The surface covered by this antibody Fv is a stretch of β-strands bordered by loops, on a TIGR03067 domain-containing protein from Longimicrobium. The strands present hydrophobic side chains, one loop is rich in glycine, and acidic residues are scattered around the site.

Target sequence: MPDRASAMLRALAGNWRLDPARPELEAVFGDVALTITPGGEVLYAMRDGSAAVELHAVVVIENGRAWMDAGGGEMSPLVLTDDGFLLMDEGEAQAAFVRAR

Starting design: VH: DVQLVESGGGLVQPGGSRKLSCAASGFTFSKYAMHWVRQAPEKGLEWVAYIRDDGNTKYYADTVKGRFTISRDNPKNTLFLQMTSLRSEDTAMYYCARLYINLNRLIIIMDVWGAGTTVTVSS VL: DIQLTQSPASLAVSLGQRVTISCRASESLSSVLLKLFQWYQQKPGQPPKLLIYAASNLYSGVPARFSGSGSGTDFSLNIHPVEEDDIAMYFCQQGSSNSATFGGGTKLEIK

Predicted structure:
Amino acid sequence: MPDRASAMLRALAGNWRLDPARPELEAVFGDVALTITPGGEVLYAMRDGSAAVELHAVVVIENGRAWMDAGGGEMSPLVLTDDGFLLMDEGEAQAAFVRAR
Amino acid sequence: DVQLVESGGGLVQPGGSRKLSCAASGFTFSKYAMHWVRQAPEKGLEWVAYIRDDGNTKYYADTVKGRFTISRDNPKNTLFLQMTSLRSEDTAMYYCARLYINLNRLIIIMDVWGAGTTVTVSS
Amino acid sequence: DIQLTQSPASLAVSLGQRVTISCRASESLSSVLLKLFQWYQQKPGQPPKLLIYAASNLYSGVPARFSGSGSGTDFSLNIHPVEEDDIAMYFCQQGSSNSATFGGGTKLEIK
């Protein structure tokens, strides 16, 4: 049903930053922010000194699951937890985001 | 058997136009962002343009912005570079390159390159 | 924008010797941005091929005689022992996903 995909996109939409309670994440990923639109467009932005990395990705909803597709051959799973964390990928190398503002 | 093959190069007059093609095989082309990179004679590599896997986001080097257009035809596994208002400094070997991304490990590399096609801009 | 300056522009060495190719960034690369620093090999008449990613990691299938190191502004590609198959141009790269910067290249020849 398209309503479920739209609801998932609306739930993901917003501004996200790495979980500040886990300072080791910034050491691995840099100062990363995600901006996700209700339409599923993603801006992955990392600033580190005078340089920046920006990726324009999309959220893909497939079989009731959400993924971030940055165009690198494989998609990264996206999971919104019940307590409001956005998790990217799986396991110990997983980035954890909280809503910004 | 992952392969990229450029074509469409040749001799062109200043102010002229040329469209390059890059044919992809051996991988799912529609899942990969792509770059064009050029190499002038006896010079280094210069990034030219980027296109997202779905074709909806494009970026250009300042040296070509407004004159070059990157595009793709995913059903035909083909990447394009439309060049206009060509100048002598556009003379180069043009490569297409596949972008590999693993954000979990922060890996962003051009892992597969074509053999290139030469554009010569000469009066 | 970060600029990369390679040195030397060219060199010729005997088989079995050690080669060090240098690449200097115009601005210091943080511990995160150095993960976007690569080395490429371009043999005559061939496309570039990835050798080293994230400054020091060997790409799949690359012989162990290649190694990369560096931090801040100063990065190096080492080849030891040099073999005839290593005749090529070598390029450093610092890249983001939407653009990239390359060094000017270093030509390696065998005496």
């Amino acid at each position: 049903m398209p309503d479920r995909a739209s609801a998932m996109l609306r739930a993901l939409a917003g501004n996200w930053r790495l979980d500040p309670a886990r300072p080791e994440l910034e050491a691995v990923f840099g100062d990363v922010a995600l901006t996700i639109t209700p339409g599923g467009e993603v801006l992955y932005a990392m600033r580190d000194g005078s340089a920046a990395v920006e990726l324009h990705a999309v959220v893909v909803i497939e079989n009731g699951r959400a993924w971030m597709d940055a165009g690198g051959g494989e998609m990264s799973p996206l999971v919104l937890t019940d307590d409001g964390f956005l998790l990217m990928d799986e396991g110990e190398a997983q980035a954890a985001f909280v809503r910004a503002r | 058997d992952v392969q990229l093959v450029e074509s469409g190069g040749g001799l062109v007059q200043p102010g002229g136009s040329r469209k390059l093609s890059c044919a992809a095989s051996g991988f799912t082309f529609s899942k990969y962002a792509m770059h064009w990179v050029r190499q002038a004679p006896e010079k280094g590599l210069e990034w030219v343009a980027y296109i997202r896997d779905d074709g909806n986001t494009k970026y250009y080097a300042d040296t070509v912005k407004g004159r070059f257009t990157i595009s793709r035809d995913n059903p035909k596994n083909t990447l394009f570079l439309q060049m206009t208002s060509l100048r002598s400094e556009d003379t180069a070997m043009y490569y297409c390159a596949r972008l590999y991304i693993n954000l979990n490990r922060l890996i962003i590399i051009m892992d597969v390159w074509g053999a290139g096609t030469t554009v010569t801009v000469s009066s | 924008d970060i600029q990369l300056t390679q040195s030397p522009a060219s060199l010729a060495v005997s088989l079995g010797q050690r080669v060090t190719i240098s690449c200097r960034a115009s601005e210091s690369l943080s511990s995160v941005l150095l993960k976007l620093f690569q080395w490429y090999q371009q043999k005559p008449g061939q496309p570039p091929k990835l050798l080293i990613y994230a400054a020091s990691n060997l790409y799949s299938g690359v012989p162990a005689r290649f190694s990369g190191s560096g931090s801040g502004t100063d990065f190096s590609l080492n080849i030891h022992p040099v073999e005839e198959d290593d005749i090529a141009m070598y390029f450093c790269q610092q890249g983001s996903s939407n653009s990239a910067t390359f060094g000017g290249g270093t030509k390696l020849e065998i005496k």

All structures and outcomes here are computed rather than measured, with each effect judged by comparing predicted interfaces. Residues are numbered sequentially along each chain, not by an antibody convention.

## Mutant 1

Heavy-chain Y32Q and N104Y leave the modelled interaction about as strong as in the starting design. Gln32 hydrogen-bonds to the backbone of target Gly72, against which tyrosine had packed. Tyr104 keeps the asparagine's contacts and also reaches target Phe29 and Gln94. Losses elsewhere, including a hydrogen bond from light-chain Ser97, may offset these gains. The starting design remains the current lead.

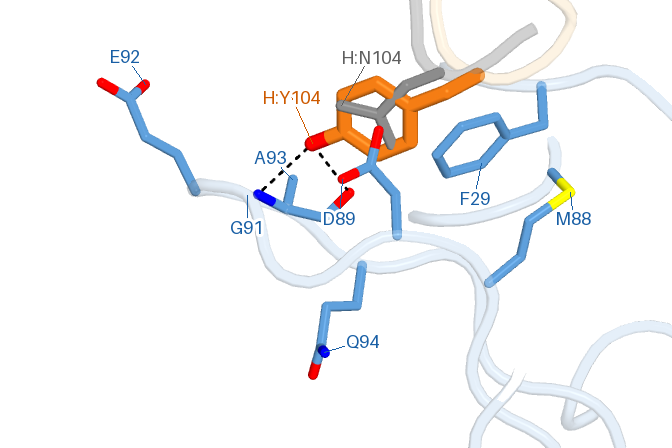
Heavy-chain N104Y, with the old side chain gray, the new one orange, and target residues including Phe29, Asp89 and Ala93 blue. The close-ups each come from a single predicted structure, whose polar contacts are dashed; the discussion ignores those that don't recur across predictions.

## Mutant 2

With heavy-chain D53E and L103I and light-chain V32T, the modelled interaction gets weaker. Glu53 still holds a negative charge near target Asp69. Ile103, branched closer to its backbone than leucine, keeps target Tyr44 and Leu55 but loses Met88, while Thr32 loses target Gly30. Thinner packing is a plausible cause.

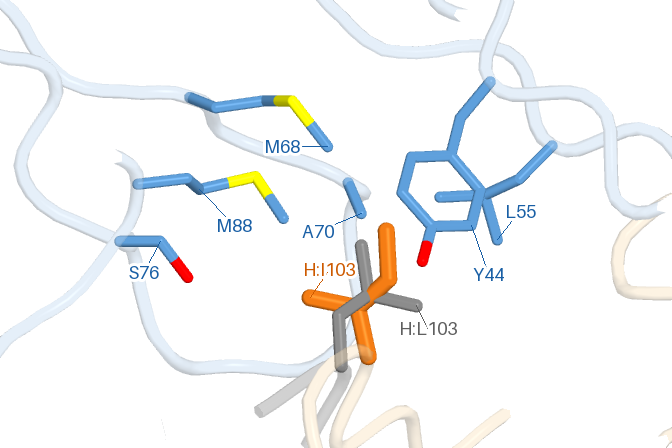
Heavy-chain L103I beside target Tyr44, Leu55 and Met88.

## Mutant 3

Heavy-chain L106P and I108E make the modelled interaction far weaker. In the current lead, Leu106 rests on target Met46, and Ile108 grazes target Val53 and Leu55. The mutant cannot be placed reliably, so its contacts are unknown. Proline may distort CDR-H3, and glutamate probably suits these nonpolar neighbours poorly.

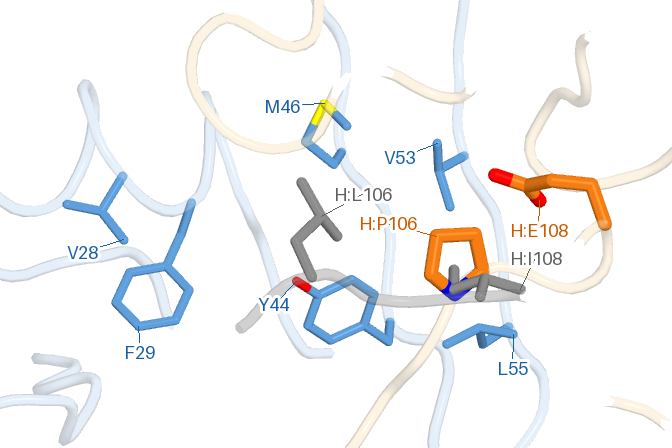
Heavy-chain L106P and I108E laid onto the current lead's pose, near target Met46, Val53 and Leu55.

## Mutant 4

The modelled interaction weakens sharply with heavy-chain Y32H and Y100S. Tyr32 normally lies against target Gly72 and Gly73, while Tyr100 only brushes Gly72. No dependable complex emerges for the mutant. The two rings may help shape the binder's loops, but the contacts alone do not explain so large a loss.

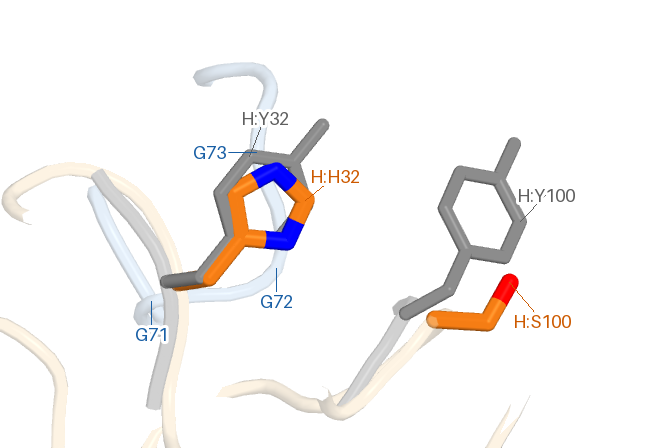
Heavy-chain Y32H and Y100S laid onto the current lead's pose, beside target Gly71, Gly72 and Gly73.

## Mutant 5

Heavy-chain D53P and Y100E make little difference to the modelled interaction. Pro53 stays against target Gly71 and removes the like charge near Asp69, but heavy-chain Arg52 loses its salt bridge to target Glu41, so the effects may cancel. Glu100 makes no lasting contact, and the tyrosine's light touch appears dispensable in this combination.

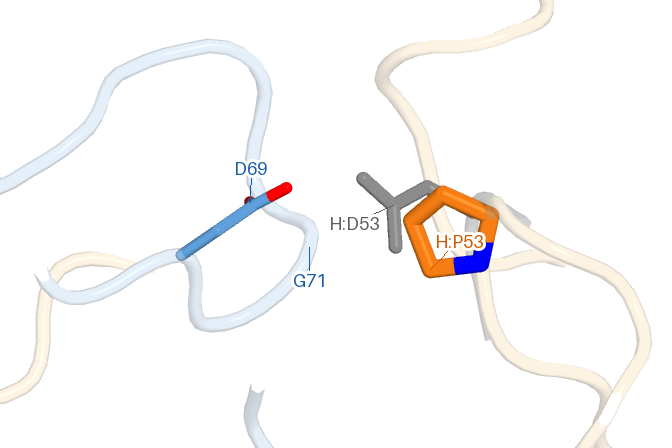
Heavy-chain D53P with target Asp69 and Gly71.

## Mutant 6

Heavy-chain N104S and light-chain S99P strengthen the modelled interaction, and this mutant becomes the current lead. Like asparagine, Ser104 sits against target Asp89 and Ala93, but a backbone hydrogen bond to Asp89 replaces the bond to Ala93. Light-chain position 99 has no steady target contact before or after, though proline might stiffen CDR-L3. Some packing is lost elsewhere, and the contacts do not clearly account for the gain.

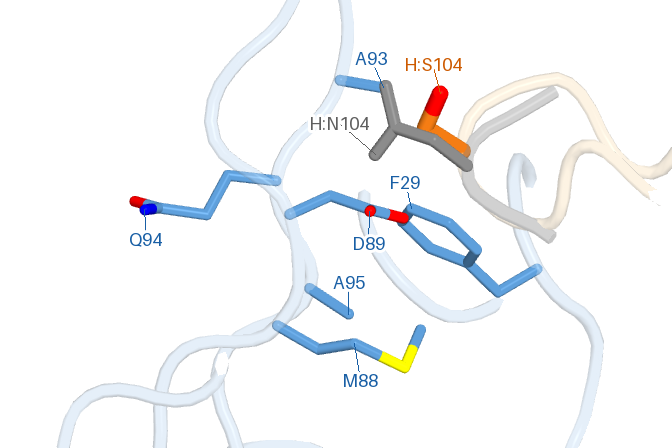
Heavy-chain N104S among target Phe29, Asp89 and Ala93.

## Mutant 7

Combining heavy-chain Y32N and I101V with light-chain S96G gives a weaker modelled interaction. Ile101 spans target Leu55, Ala70 and Gly72 and forms a main-chain hydrogen bond with Gly72. Valine, one carbon smaller, retains only the packing on Gly72. Asn32 merely skims the glycine loop that tyrosine covered, and light-chain position 96 is marginal either way. A looser hold on that loop is the likely cost.

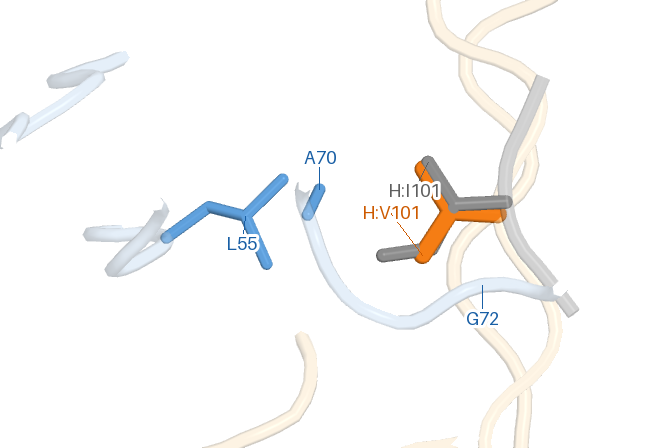
Heavy-chain I101V facing target Leu55, Ala70 and Gly72.

## Mutant 8

Heavy-chain D54M and light-chain E27Y weaken the modelled interaction. Tyr27 leans on target Ala51 but gives up glutamate's hydrogen bond to Ser50, and Met54 loses aspartate's faint contact with target Val58. Heavy-chain Arg52 also exchanges its salt bridge with target Glu41 for other contacts. The new interactions apparently fail to repay those lost.

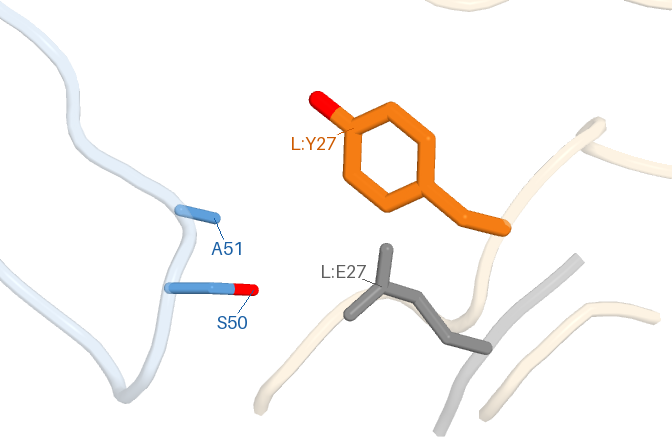
Light-chain E27Y next to target Ser50 and Ala51.

## Mutant 9

After heavy-chain Y59W and I101Y, the modelled interaction is essentially unchanged. Trp59 covers target His56 without tyrosine's hydrogen bond. Tyr101 preserves isoleucine's packing and bonds to the backbone of target Ala70 in place of Gly72. Position 101 thus seems to have room for a larger side chain, although neither replacement is carried forward.

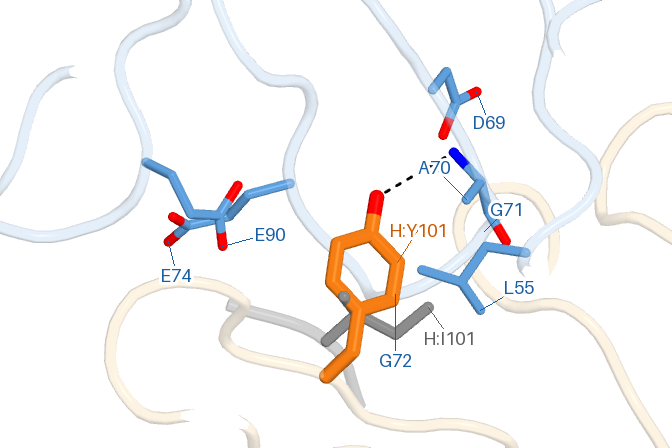
Heavy-chain I101Y with target Leu55, Ala70 and Gly72.

## Mutant 10

The modelled interaction gets stronger with heavy-chain D53N and K58A and light-chain S30G, and all three enter the current lead. Asparagine has nearly the shape of aspartate but carries a neutral amide, so Asn53 stays on target Gly71 while turning a like-charge encounter with Asp69 into a hydrogen bond. This is the most plausible source of the gain, though it is not tested alone. Position 58 has no steady contact either way, and Gly30 gives up serine's bond to target Asp48. Meanwhile, heavy-chain Leu103 leaves target Leu55 and Met88 and gains a backbone hydrogen bond to Glu90.

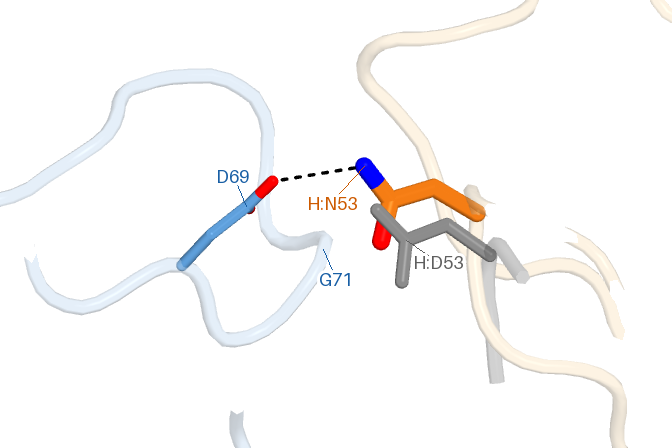
Heavy-chain D53N beside target Asp69 and Gly71.

## Mutant 11

Heavy-chain Y32K with light-chain S31D produces a weaker modelled interaction. Lys32 maintains the packing on the glycine loop and bonds to target Gly72, but heavy-chain Ile101 loses its own main-chain bond to that residue. Asp31 loses serine's backbone hydrogen bond to target Asp48, perhaps because the two carboxylates repel.

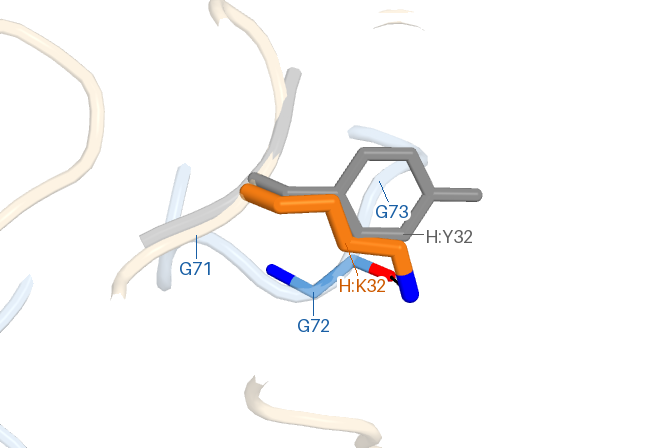
Heavy-chain Y32K along target Gly71, Gly72 and Gly73.

## Mutant 12

Heavy-chain S104M and L106D greatly weaken the modelled interaction. In the current lead, both original residues touch target Phe29, and Ser104 bonds to the backbone of target Glu90. In the mutant the binder shifts, Met104 scarcely reaches Glu90, and Asp106 finds no stable partner. A carboxylate is probably a poor substitute for leucine beside an aromatic ring, though methionine may share responsibility.

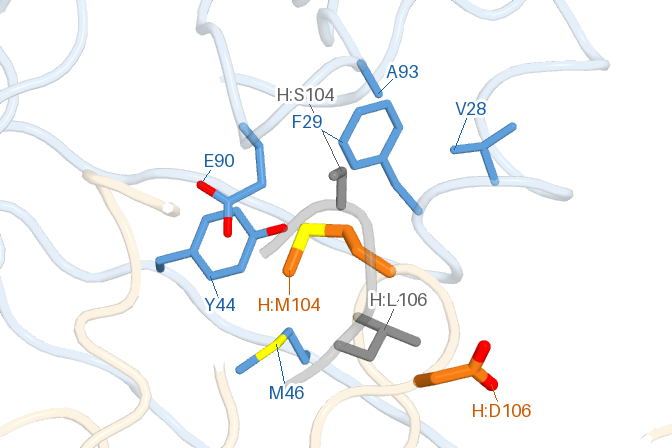
Heavy-chain S104M and L106D near target Phe29, Met46 and Glu90.

## Mutant 13

A much weaker modelled interaction follows heavy-chain N53T and N102D. Thr53 still meets target Gly71 but lacks the hydrogen bond to Asp69. Asp102 puts a negative charge where asparagine brushed target Glu90, and neighbouring heavy-chain Leu103 loses its hold on that glutamate. The missing bond and charge repulsion could both contribute.

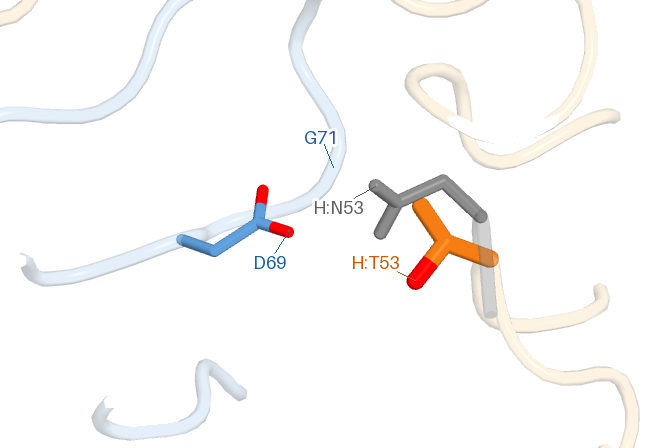
Heavy-chain N53T with target Asp69 and Gly71.

## Mutant 14

With heavy-chain L99M and N102G, the modelled interaction becomes far weaker. Leu99 only skirts the target's glycine loop, and Asn102 hardly meets target Glu90. The mutant's placement is too uncertain to give contacts. These residues may matter mainly for the shape of CDR-H3, which more flexible replacements could unsettle.

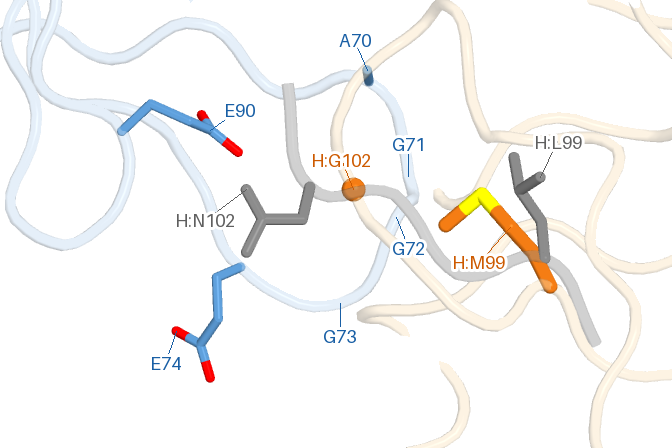
Heavy-chain L99M and N102G laid onto the current lead's pose, near target Ala70, Gly71, Gly72 and Glu90.

## Mutant 15

Heavy-chain Y59K and light-chain E27D yield a stronger modelled interaction, and both are kept. Lys59 lies against target His56 without tyrosine's hydrogen bond, and its positive charge may suit the generally acidic site. The shorter Asp27 bonds to target Ser50, which Glu27 no longer steadily contacts in the preceding lead. Heavy-chain Leu103 also regains target Met88. Neither replacement can be credited separately.

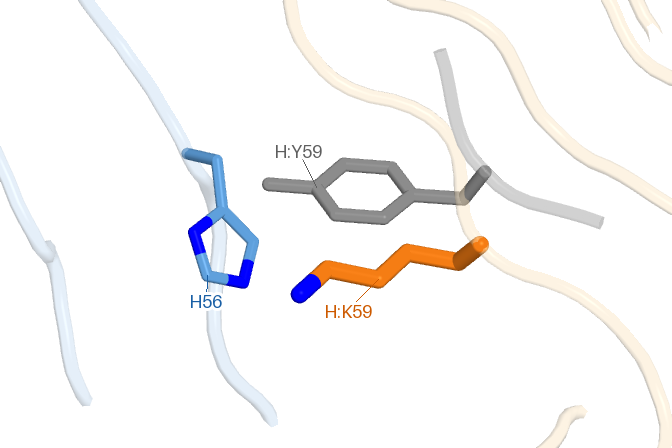
Heavy-chain Y59K against target His56.

## Mutant 16

Heavy-chain L99S and S104G leave the modelled interaction much weaker. Glycine removes a side chain that fits among target Phe29, Glu90 and Ala93, while serine replaces the nonpolar bulk of Leu99, which only grazes the target. With no trustworthy structure for the mutant, a loosened CDR-H3 remains a conjecture.

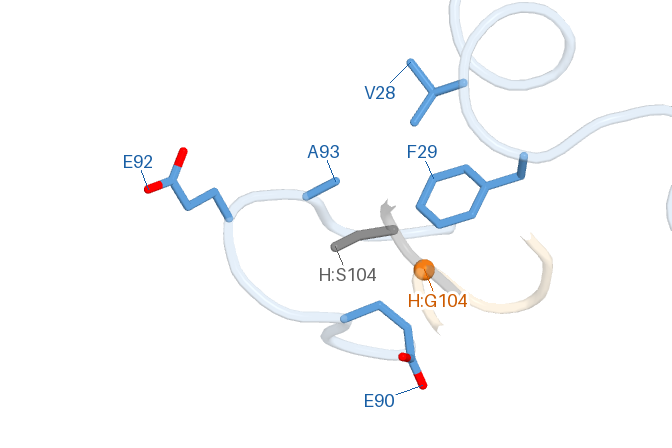
Heavy-chain S104G with target Phe29, Glu90 and Ala93.

## Mutant 17

The modelled interaction gets weaker with heavy-chain N53P and light-chain S31E. Proline keeps the contact with target Gly71 but cannot donate a hydrogen bond to Asp69. That could explain why it is tolerated in place of aspartate in mutant 5, where there is no such bond to lose. Glu31 retains the backbone bond to target Asp48 but adds a like charge, and light-chain Asp27 loses its bond to target Ser50.

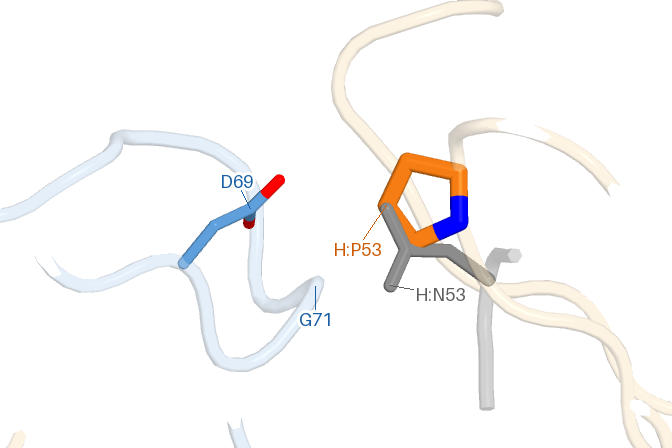
Heavy-chain N53P beside target Asp69 and Gly71.

## What the surface asks of a binder

The best design is mutant 15, whose modelled interaction is far stronger than the starting design's. It carries heavy-chain D53N, K58A, Y59K and N104S, with light-chain E27D, S30G and S99P.

Final design: VH: DVQLVESGGGLVQPGGSRKLSCAASGFTFSKYAMHWVRQAPEKGLEWVAYIRNDGNTAKYADTVKGRFTISRDNPKNTLFLQMTSLRSEDTAMYYCARLYINLSRLIIIMDVWGAGTTVTVSS VL: DIQLTQSPASLAVSLGQRVTISCRASDSLGSVLLKLFQWYQQKPGQPPKLLIYAASNLYSGVPARFSGSGSGTDFSLNIHPVEEDDIAMYFCQQGSSNPATFGGGTKLEIK

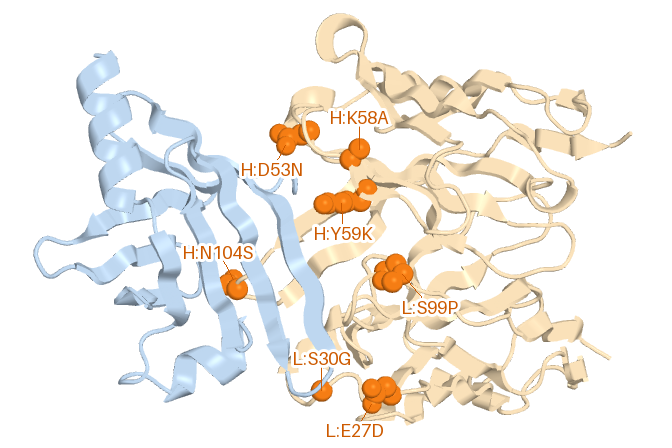
The whole final complex, with the target pale blue, the binder pale orange, and side chains that differ from the start as orange spheres.

Because the replacements come in groups, preferences at single positions are inferences. The predictions favor a close fit to the target's glycine loop, with main-chain hydrogen bonds from heavy-chain Lys31, Ala33 and Ile101 and packing from Tyr32. Heavy-chain position 101 appears to need enough bulk to reach target Leu55 and Ala70, which isoleucine and tyrosine both supply. Further along CDR-H3, the predictions favor leucine at 103, against target Tyr44 and Met88, and a small hydrogen-bonding serine at 104.

Around the target's acidic residues, they favor neutral donors and positive charges: heavy-chain Asn53 for target Asp69, and heavy-chain Arg52 and Arg105 for target Glu41 and Glu92. Target His56 accepts packing from heavy-chain Lys59. Light-chain Asp27 bonds to target Ser50, while light-chain residues 31 to 33 and 96 to 98 hold target Asp48 and Ala52, respectively, through hydrogen bonds involving the backbone.

The predictions disfavor acidic side chains close to target Asp48, Asp69 or Glu90, and charge or proline in place of hydrophobic heavy-chain Leu106 and Ile108. They also counsel keeping heavy-chain Leu99 and Asn102: both make little contact with the target, yet every mutant that alters either has a far weaker modelled interaction.